Student: The target is the transcriptional regulator MraZ from Desulfuromonadales, with this sequence: MSFAGENHNSIDPKGRLSIPARFREVLMECHGDELLVLAKNTEGGLTAYPPSIWKGIVAKVKSMPNGAAKTATLRLVTSPAQECGFDKQGRVLVPSALRDYAGLGKNDNPTVVVVGMEEKIEIYNEELYAQVTGNSGDVLRGNPDLIAELGL

The starting minibinder is: SAEEALRDDFDKEMKKAKRQAARLLADDDKDGKEVRAHKQMDYVDDIIDETVDDHIEEYGNPEVFEALLEEQKEEIAEAREELLEKIKAQ

A model of the two together, with the target as the first chain:
């Protein structure tokens, strides 16, 4: 099993984000985990990882040679990351710094797109999700041989 | 009772926090464990605050729930110090 599906959930004014029940089931059944690691992603949103997956990411970052790429990864991604457990309603409290980075709940729009991406979950506000989707469409249109090969 | 329900919720959150602390202690990557411990315990503080706020909204008796919050904050502080002592012992 993997994280799959697109869900338009909500974040409340206190920063509690509903996580789809199906994703919580995958987390427990496939990873044996009861929490998610929330990290900034390079699209300007958040990515949520099972702790078992996150551990591998941290090990790879630790093994990077010292330099600008390692520093950028530590500063943006690994250092600000937060382990978040679920409440009784299956919600995680998104720390304010991560909410601000991802623009969650901005302009009084509580809608948050929570999308499964195999071994991870991506989290975006609606406006950013439209941009991310549009960019993905551009990538595919620029690779017609791949589209034909996949039968799309 | 509402008071018992809140204490049960606190116990559940502290059990999760203890599991997270055990994972941190067992982590082979020793870099920054004290910083990570503080971040984990700060998140627990936030969750406990929100849990109390939810109970106040539901039952409308803030003085009882605020007293329970104060007790729980002391337990969180003790758990934080214990975790930090264990990290320093590594």
């Amino acid at each position: 099993m993997s994280f799959a599906g697109e869900n338009h959930n909500s974040i409340d004014p206190k920063g509690r984000l509903s996580i789809p029940a199906r994703f919580r089931e995958v987390l427990m059944e496939c990873h044996g985990d009861e929490l998610l690691v929330l990290a900034k992603n390079t699209e300007g949103g958040l990515t949520a990882y099972p702790p078992s997956i996150w551990k591998g990411i941290v090990a790879k970052v630790k093994s990077m040679p010292n330099g600008a790429a390692k520093t950028a990864t530590l500063r943006l991604v690994t250092s600000p990351a937060q382990e978040c457990g679920f409440d009784k309603q299956g919600r995680v409290l998104v720390p304010s710094a991560l909410r601000d980075y991802a623009g969650l709940g901005k302009n009084d729009n509580p809608t948050v797109v929570v999308v499964g991406m195999e071994e991870k979950i991506e989290i975006y506000n609606e406006e950013l999700y439209a941009q991310v989707t549009g960019n993905s469409g551009d990538v595919l249109r620029g690779n017609p041989d791949l589209i034909a090969e996949l039968g799309l | 009772s509402a008071e018992e329900a809140l204490r049960d919720d606190f116990d559940k959150e502290m059990k999760k926090a203890k599991r997270q602390a055990a994972r941190l202690l067992a982590d082979d990557d020793k870099d920054g464990k004290e910083v990570r411990a503080h971040k984990q315990m700060d998140y627990v503080d936030d969750i406990i605050d929100e849990t109390v706020d939810d109970h106040i909204e539901e039952y409308g008796n803030p003085e009882v729930f605020e007293a329970l919050l104060e007790e729980q904050k002391e337990e969180i502080a003790e758990a934080r110090e214990e975790l930090l002592e264990k990290i320093k012992a590594q």

Tutor: The structures here are computed, and every verdict on binding is a prediction drawn from a modeled interface, not a measurement.

Student: Would E50->A in the binder disrupt binding to the target?

Tutor: No, it is predicted to enhance binding. E50, in helix 2, lies against target K14 and forms a salt bridge with it, whereas alanine only grazes target R16. Binder D53 now rests on K14 and binder R23 pairs with target E83, while binder R19 and Q20 let go of target E34 and L35. With binder D53, D54 and E57 nearby, E50 may be a surplus acid. This variant becomes the running best.

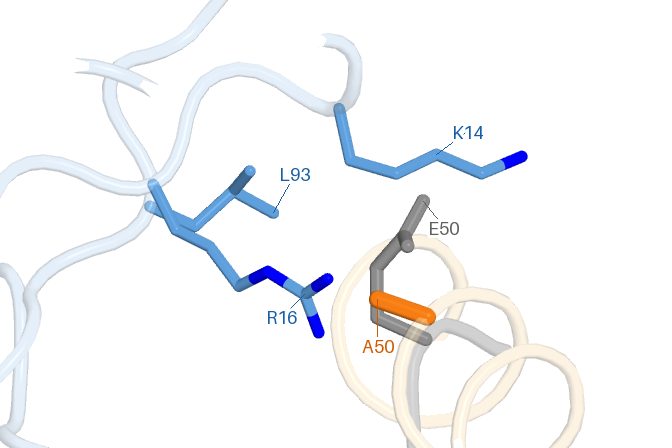
E50->A near target K14, R16 and L93, with the old side chain in gray, the new one in orange and target residues in blue. The close-ups each come from a single predicted structure, whose polar contacts are dashed; the text counts only contacts that most of the models share.

Student: Is binding preserved in the R19->Q variant?

Tutor: Yes, essentially preserved in the prediction. In the running best, this helix 1 arginine has no lasting contact with the target, and glutamine finds none either. Binder K39 adds a hydrogen bond to the backbone of target P80, to no evident benefit. R19 stays.

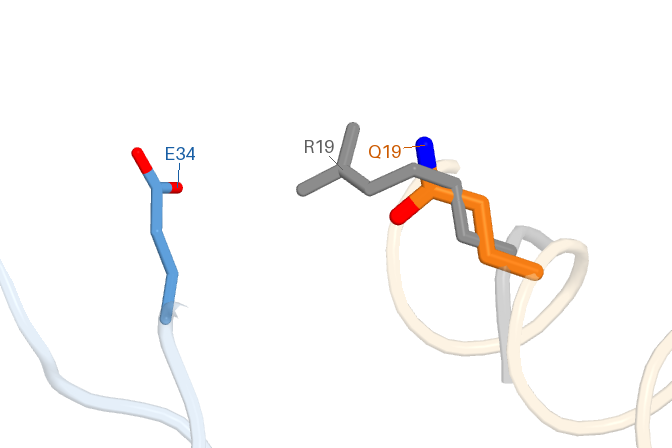
R19->Q, shown with target E34.

Student: With Q20->T, is binding tightened or loosened?

Tutor: Seemingly neither, in the model. Q20, in helix 1, only brushes target L35, E83 and G85. Threonine makes a hydrogen bond to E83, and binder K39 and Q40 gain hydrogen bonds to target P80 and Q82. Exposed polar groups give up bonds to water when they pair, which may explain the lack of gain. The mutation is dropped.

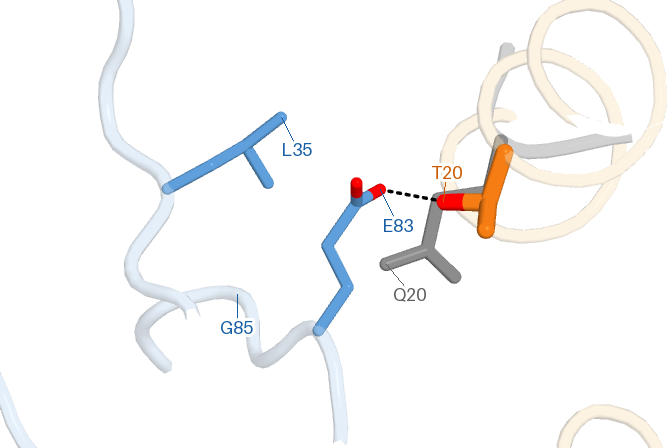
Q20->T beside target L35, E83 and G85.

Student: Would K12->F disrupt binding?

Tutor: No, predicted binding improves greatly. K12, in helix 1, makes no stable contact, but phenylalanine lies against D87 and K88 in a target loop. A flat ring can cover the hydrocarbon parts of charged side chains, and the mutation also removes a positive charge near K88. Binder R19 and Q20 regain target E34 and L35, and binder Q40 bonds to target E83, though binder D29 stops packing against target K62. The running best now carries K12->F/E50->A.

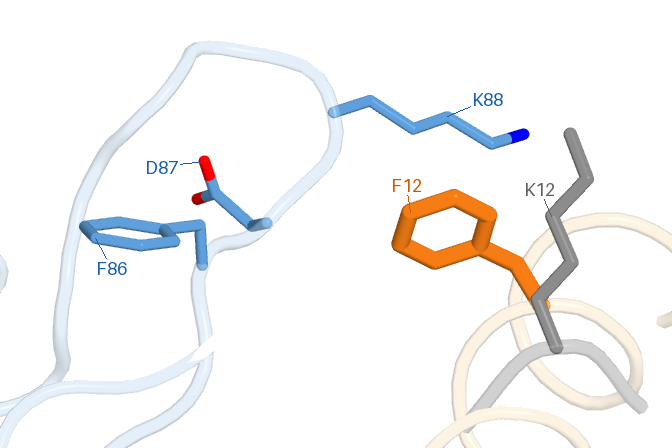
K12->F beside target F86, D87 and K88.

Student: Is binding preserved in the Q20->H/D49->E variant?

Tutor: Yes, it is computed to be about the same. Histidine leans on target L35 just as glutamine does, and position 49, in helix 2, stays clear of the target with either acid. Binder D9 and D46 gain packing against target K88 and L93, and binder Y43 trades its contact with target P95 for a hydrogen bond to the backbone of target G85. Neither mutation is kept.

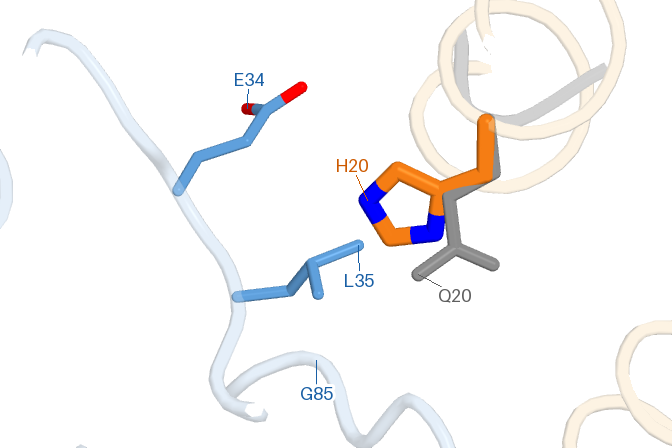
Q20->H near target E34, L35 and G85.

Student: With Q40->F, is binding tightened or loosened?

Tutor: Loosened, by the look of the model. Q40, in helix 2, hydrogen-bonds to target E83, while phenylalanine finds no steady partner. New packing between binder K16 and target F86 does not compensate. A bulky, rigid ring may fit poorly beside that acid, so the lost bond need not be the cause. Q40 stays.

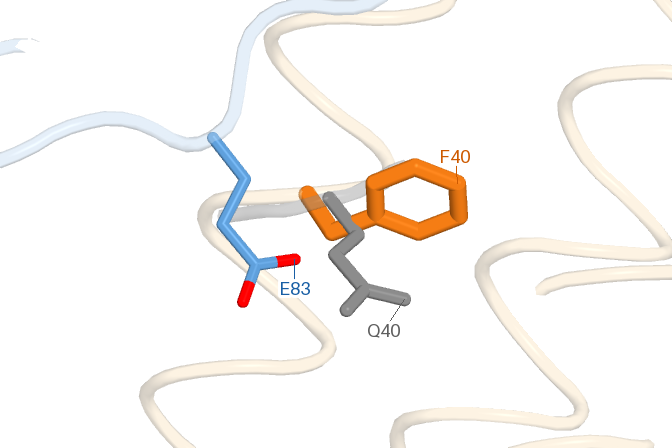
Q40->F, shown with target E83.

Student: Would E66->K disrupt binding?

Tutor: No, predicted binding looks undisturbed. Position 66 is in helix 3, away from the target, and neither side chain reaches it. Reversing a charge so far out appears to matter little, and the running best is unchanged.

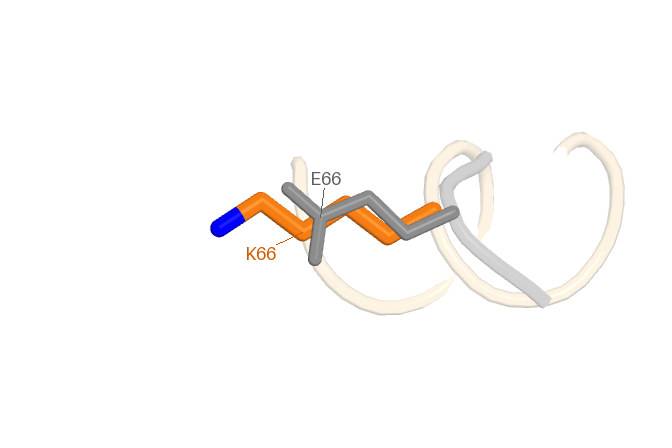
E66->K, with no target residue close enough to draw.

Student: Is binding preserved in the H38->N variant?

Tutor: Yes, the prediction is essentially unchanged. Although position 38 is in helix 2, neither histidine nor asparagine engages the target. Binder Y43 again exchanges target P95 for the G85 backbone, and binder D28 loses a salt bridge to target K55, without apparent cost. H38 remains.

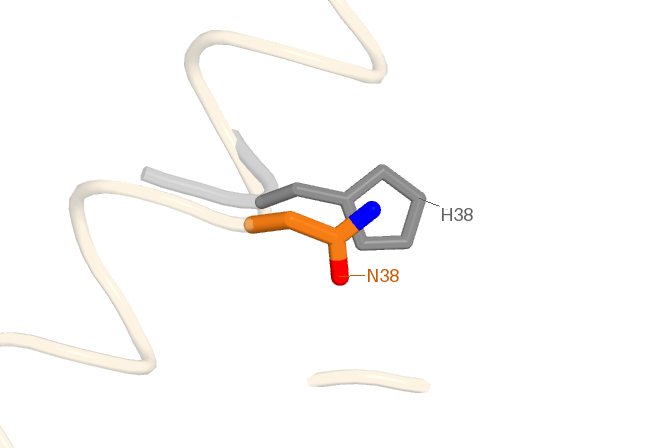
H38->N, with no target residue within drawing range.

Student: With F12->S, is binding tightened or loosened?

Tutor: Loosened, according to the model. Serine loses the ring's packing against target D87 and K88, and nothing else shifts. Like phenylalanine, serine is uncharged, so this suggests that the ring's benefit goes beyond removing the original lysine's charge. F12 is retained.

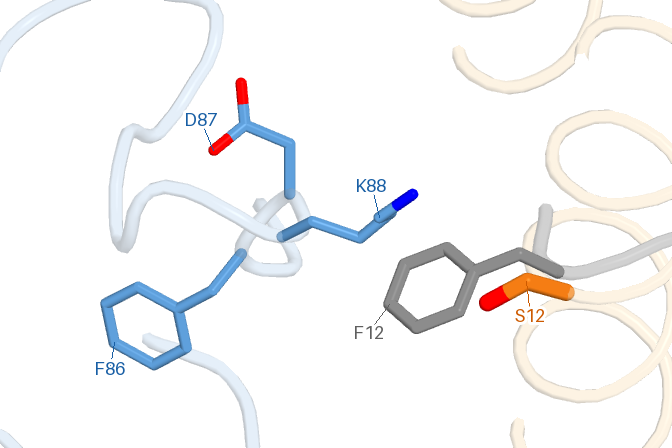
F12->S beside target F86, D87 and K88.

Student: Would A50->Y disrupt binding?

Tutor: No, binding looks undisturbed in the prediction. Alanine only skims target K14 and R16, while tyrosine settles against target K14 and L93. Binder Y43 once more swaps target P95 for the G85 backbone. The extra packing brings no net gain. Since small and large neutral residues fare alike, the earlier improvement here plausibly comes from shedding the acid. A50 stays.

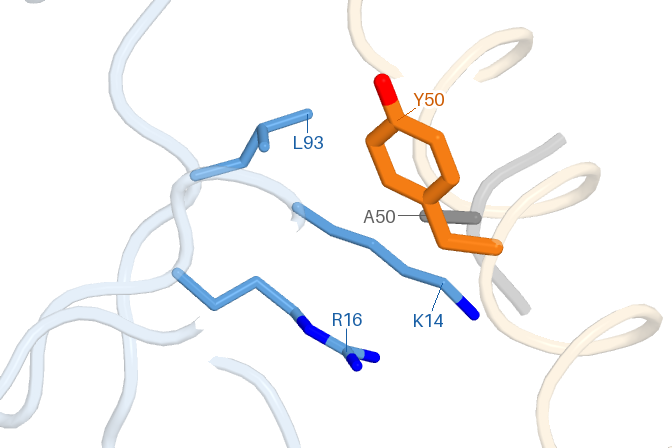
A50->Y near target K14, R16 and L93.

Student: Is binding preserved in the Y43->T variant?

Tutor: No, predicted binding is sharply reduced, and the binder can no longer be placed on the target with confidence. Y43, in helix 2, nestles against target Q82, C84, L93 and P95 and hydrogen-bonds to the L93 backbone. Threonine also has a hydroxyl, but is probably much too short to fill that space or reach that backbone. I infer that Y43 anchors the interface, and it stays.

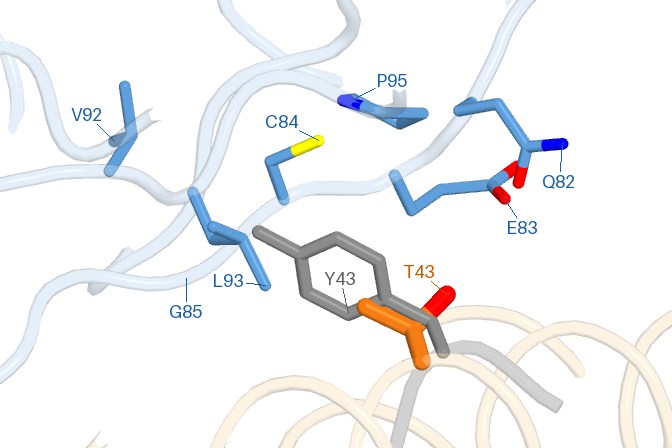
Y43->T among target Q82, E83, C84, G85, V92, L93 and P95.

Student: With D31->S/Q40->L, is binding tightened or loosened?

Tutor: Seemingly neither, as computed. D31, in a binder loop, packs against target K62 and forms a salt bridge with it, which serine replaces with a hydrogen bond. Leucine at 40 gives up the bond to target E83 and makes no firm contact. Binder D28 and Y43 also lose target K55 and P95. The mutations could offset each other, but the result suggests that Q40's hydrogen bond is dispensable and that phenylalanine's trouble there is its size or shape. Neither is kept.

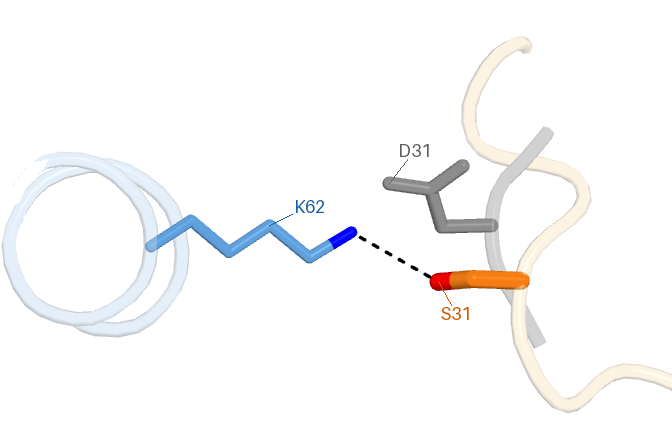
D31->S, shown with target K62.

Student: Would D31->E disrupt binding?

Tutor: No, it is expected to leave binding undisturbed. The longer acid keeps the salt bridge to target K62, though not the packing. Binder A50 moves against target K14, while binder D28 and Y43 again lose target K55 and P95. A flexible lysine can probably accommodate several polar partners. D31 stays.

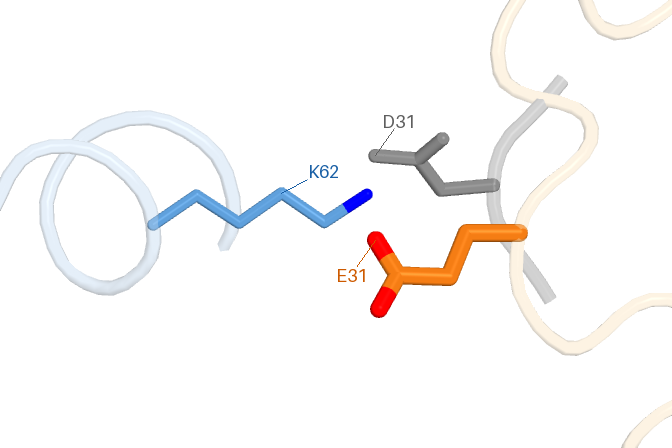
D31->E, shown with target K62.

Student: Is binding preserved in the T51->I variant?

Tutor: Preserved and improved, in the prediction. Neither threonine nor isoleucine at this helix 2 position has a steady hold on the target. Neighboring A50 now packs against target K14, but that also happens with D31->E without benefit, so the contacts do not explain the gain. Isoleucine might steady the binder's own fold. T51->I joins the running best.

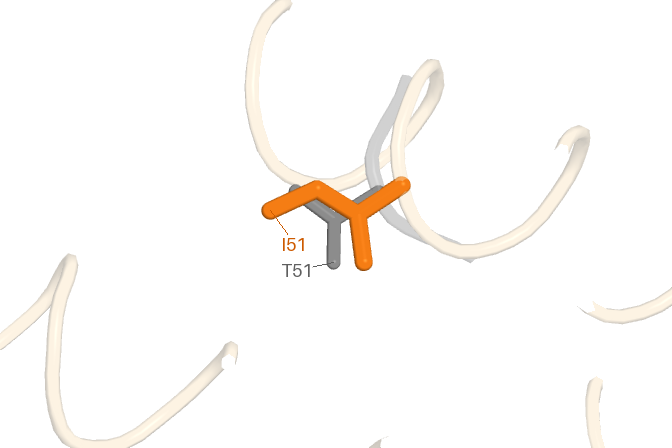
T51->I, with no target residue near enough to show.

Student: With F12->Q, is binding tightened or loosened?

Tutor: Loosened, going by the model. Glutamine is longer than serine, yet it too fails to keep the contact with target D87 and K88. With lysine, serine and glutamine all faring worse than phenylalanine, a broad nonpolar face seems to count for more than reach. F12 stays.

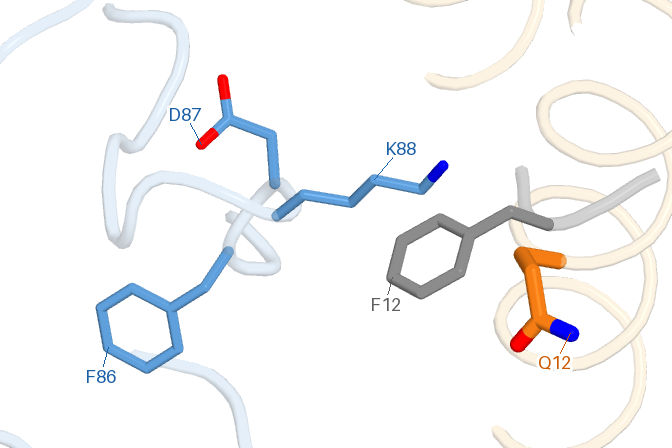
F12->Q beside target F86, D87 and K88.

Student: Would L24->I/D45->N disrupt binding?

Tutor: No, the pair is predicted to enhance binding. Position 24 in helix 1 and position 45 in helix 2 have no stable target contact before or after. Binder R23, however, gains a salt bridge to target D33 and packs against target L35. Binder Q20 leaves L35 to hydrogen-bond with target E83, while binder Q40 loses its bond to that acid. The effect looks indirect, perhaps a small resettling of helix 1, and neither mutation can be credited alone. Both enter the running best.

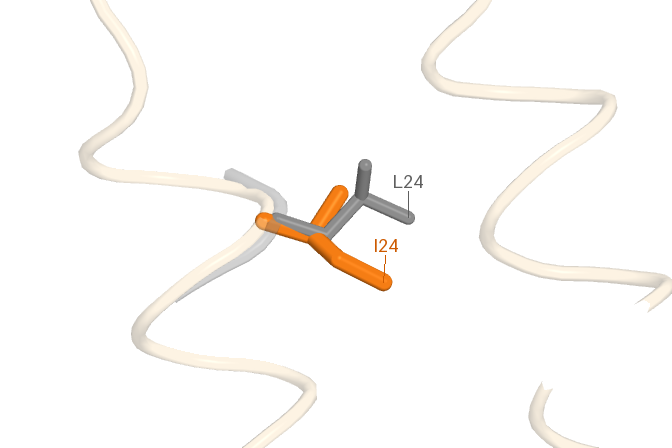
L24->I, with no target residue close enough to draw.

Student: Which design is best overall?

Tutor: The one carrying K12->F/L24->I/D45->N/E50->A/T51->I. It is predicted to bind far better than the starting design, with a confidently modeled interface. Its sequence is: SAEEALRDDFDFEMKKAKRQAARILADDDKDGKEVRAHKQMDYVNDIIDAIVDDHIEEYGNPEVFEALLEEQKEEIAEAREELLEKIKAQ

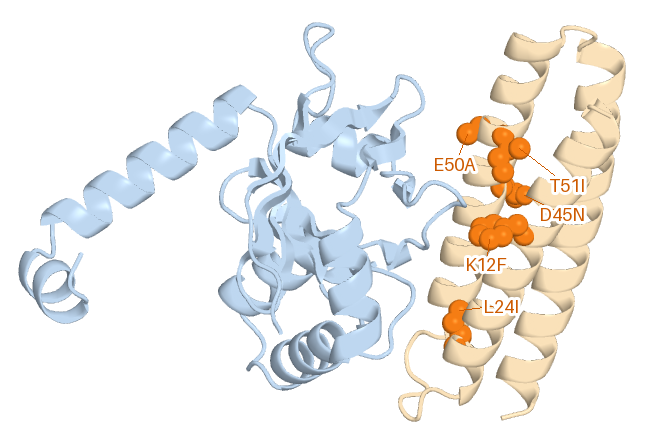
The final complex, with the target in pale blue, the binder in pale orange and side chains that differ from the start as orange spheres.

Student: What does this target want from a binder?

Tutor: Above all, the predictions favor aromatic side chains at binder positions 43 and 12. Y43 covers target Q82, C84, L93 and P95 and bonds to the L93 backbone, with binder I47 also resting on L93. F12 lies across target D87 and K88. Close by, binder K16 and K39 hydrogen-bond to the target backbone, K16 at F86 and K39 at S79 and A81.

Around these, the modeled charges are complementary. Binder R19, R23 and R36 meet target E34, D33 and E83. Among the binder's acids, D9 meets target K88, D27 meets K55, D29 and D31 meet K62, D54 meets K14 and R16, and E57 meets K14. Most of these pairs are not tested individually, and binder positions 20 and 31 tolerate other polar residues.

The predictions also favor a neutral residue at binder position 50 and, apparently indirectly, isoleucine at 51 and the L24->I/D45->N pair. They argue against glutamate at 50, phenylalanine at 40, lysine, serine or glutamine at 12, and most strongly against replacing Y43 with something as short as threonine.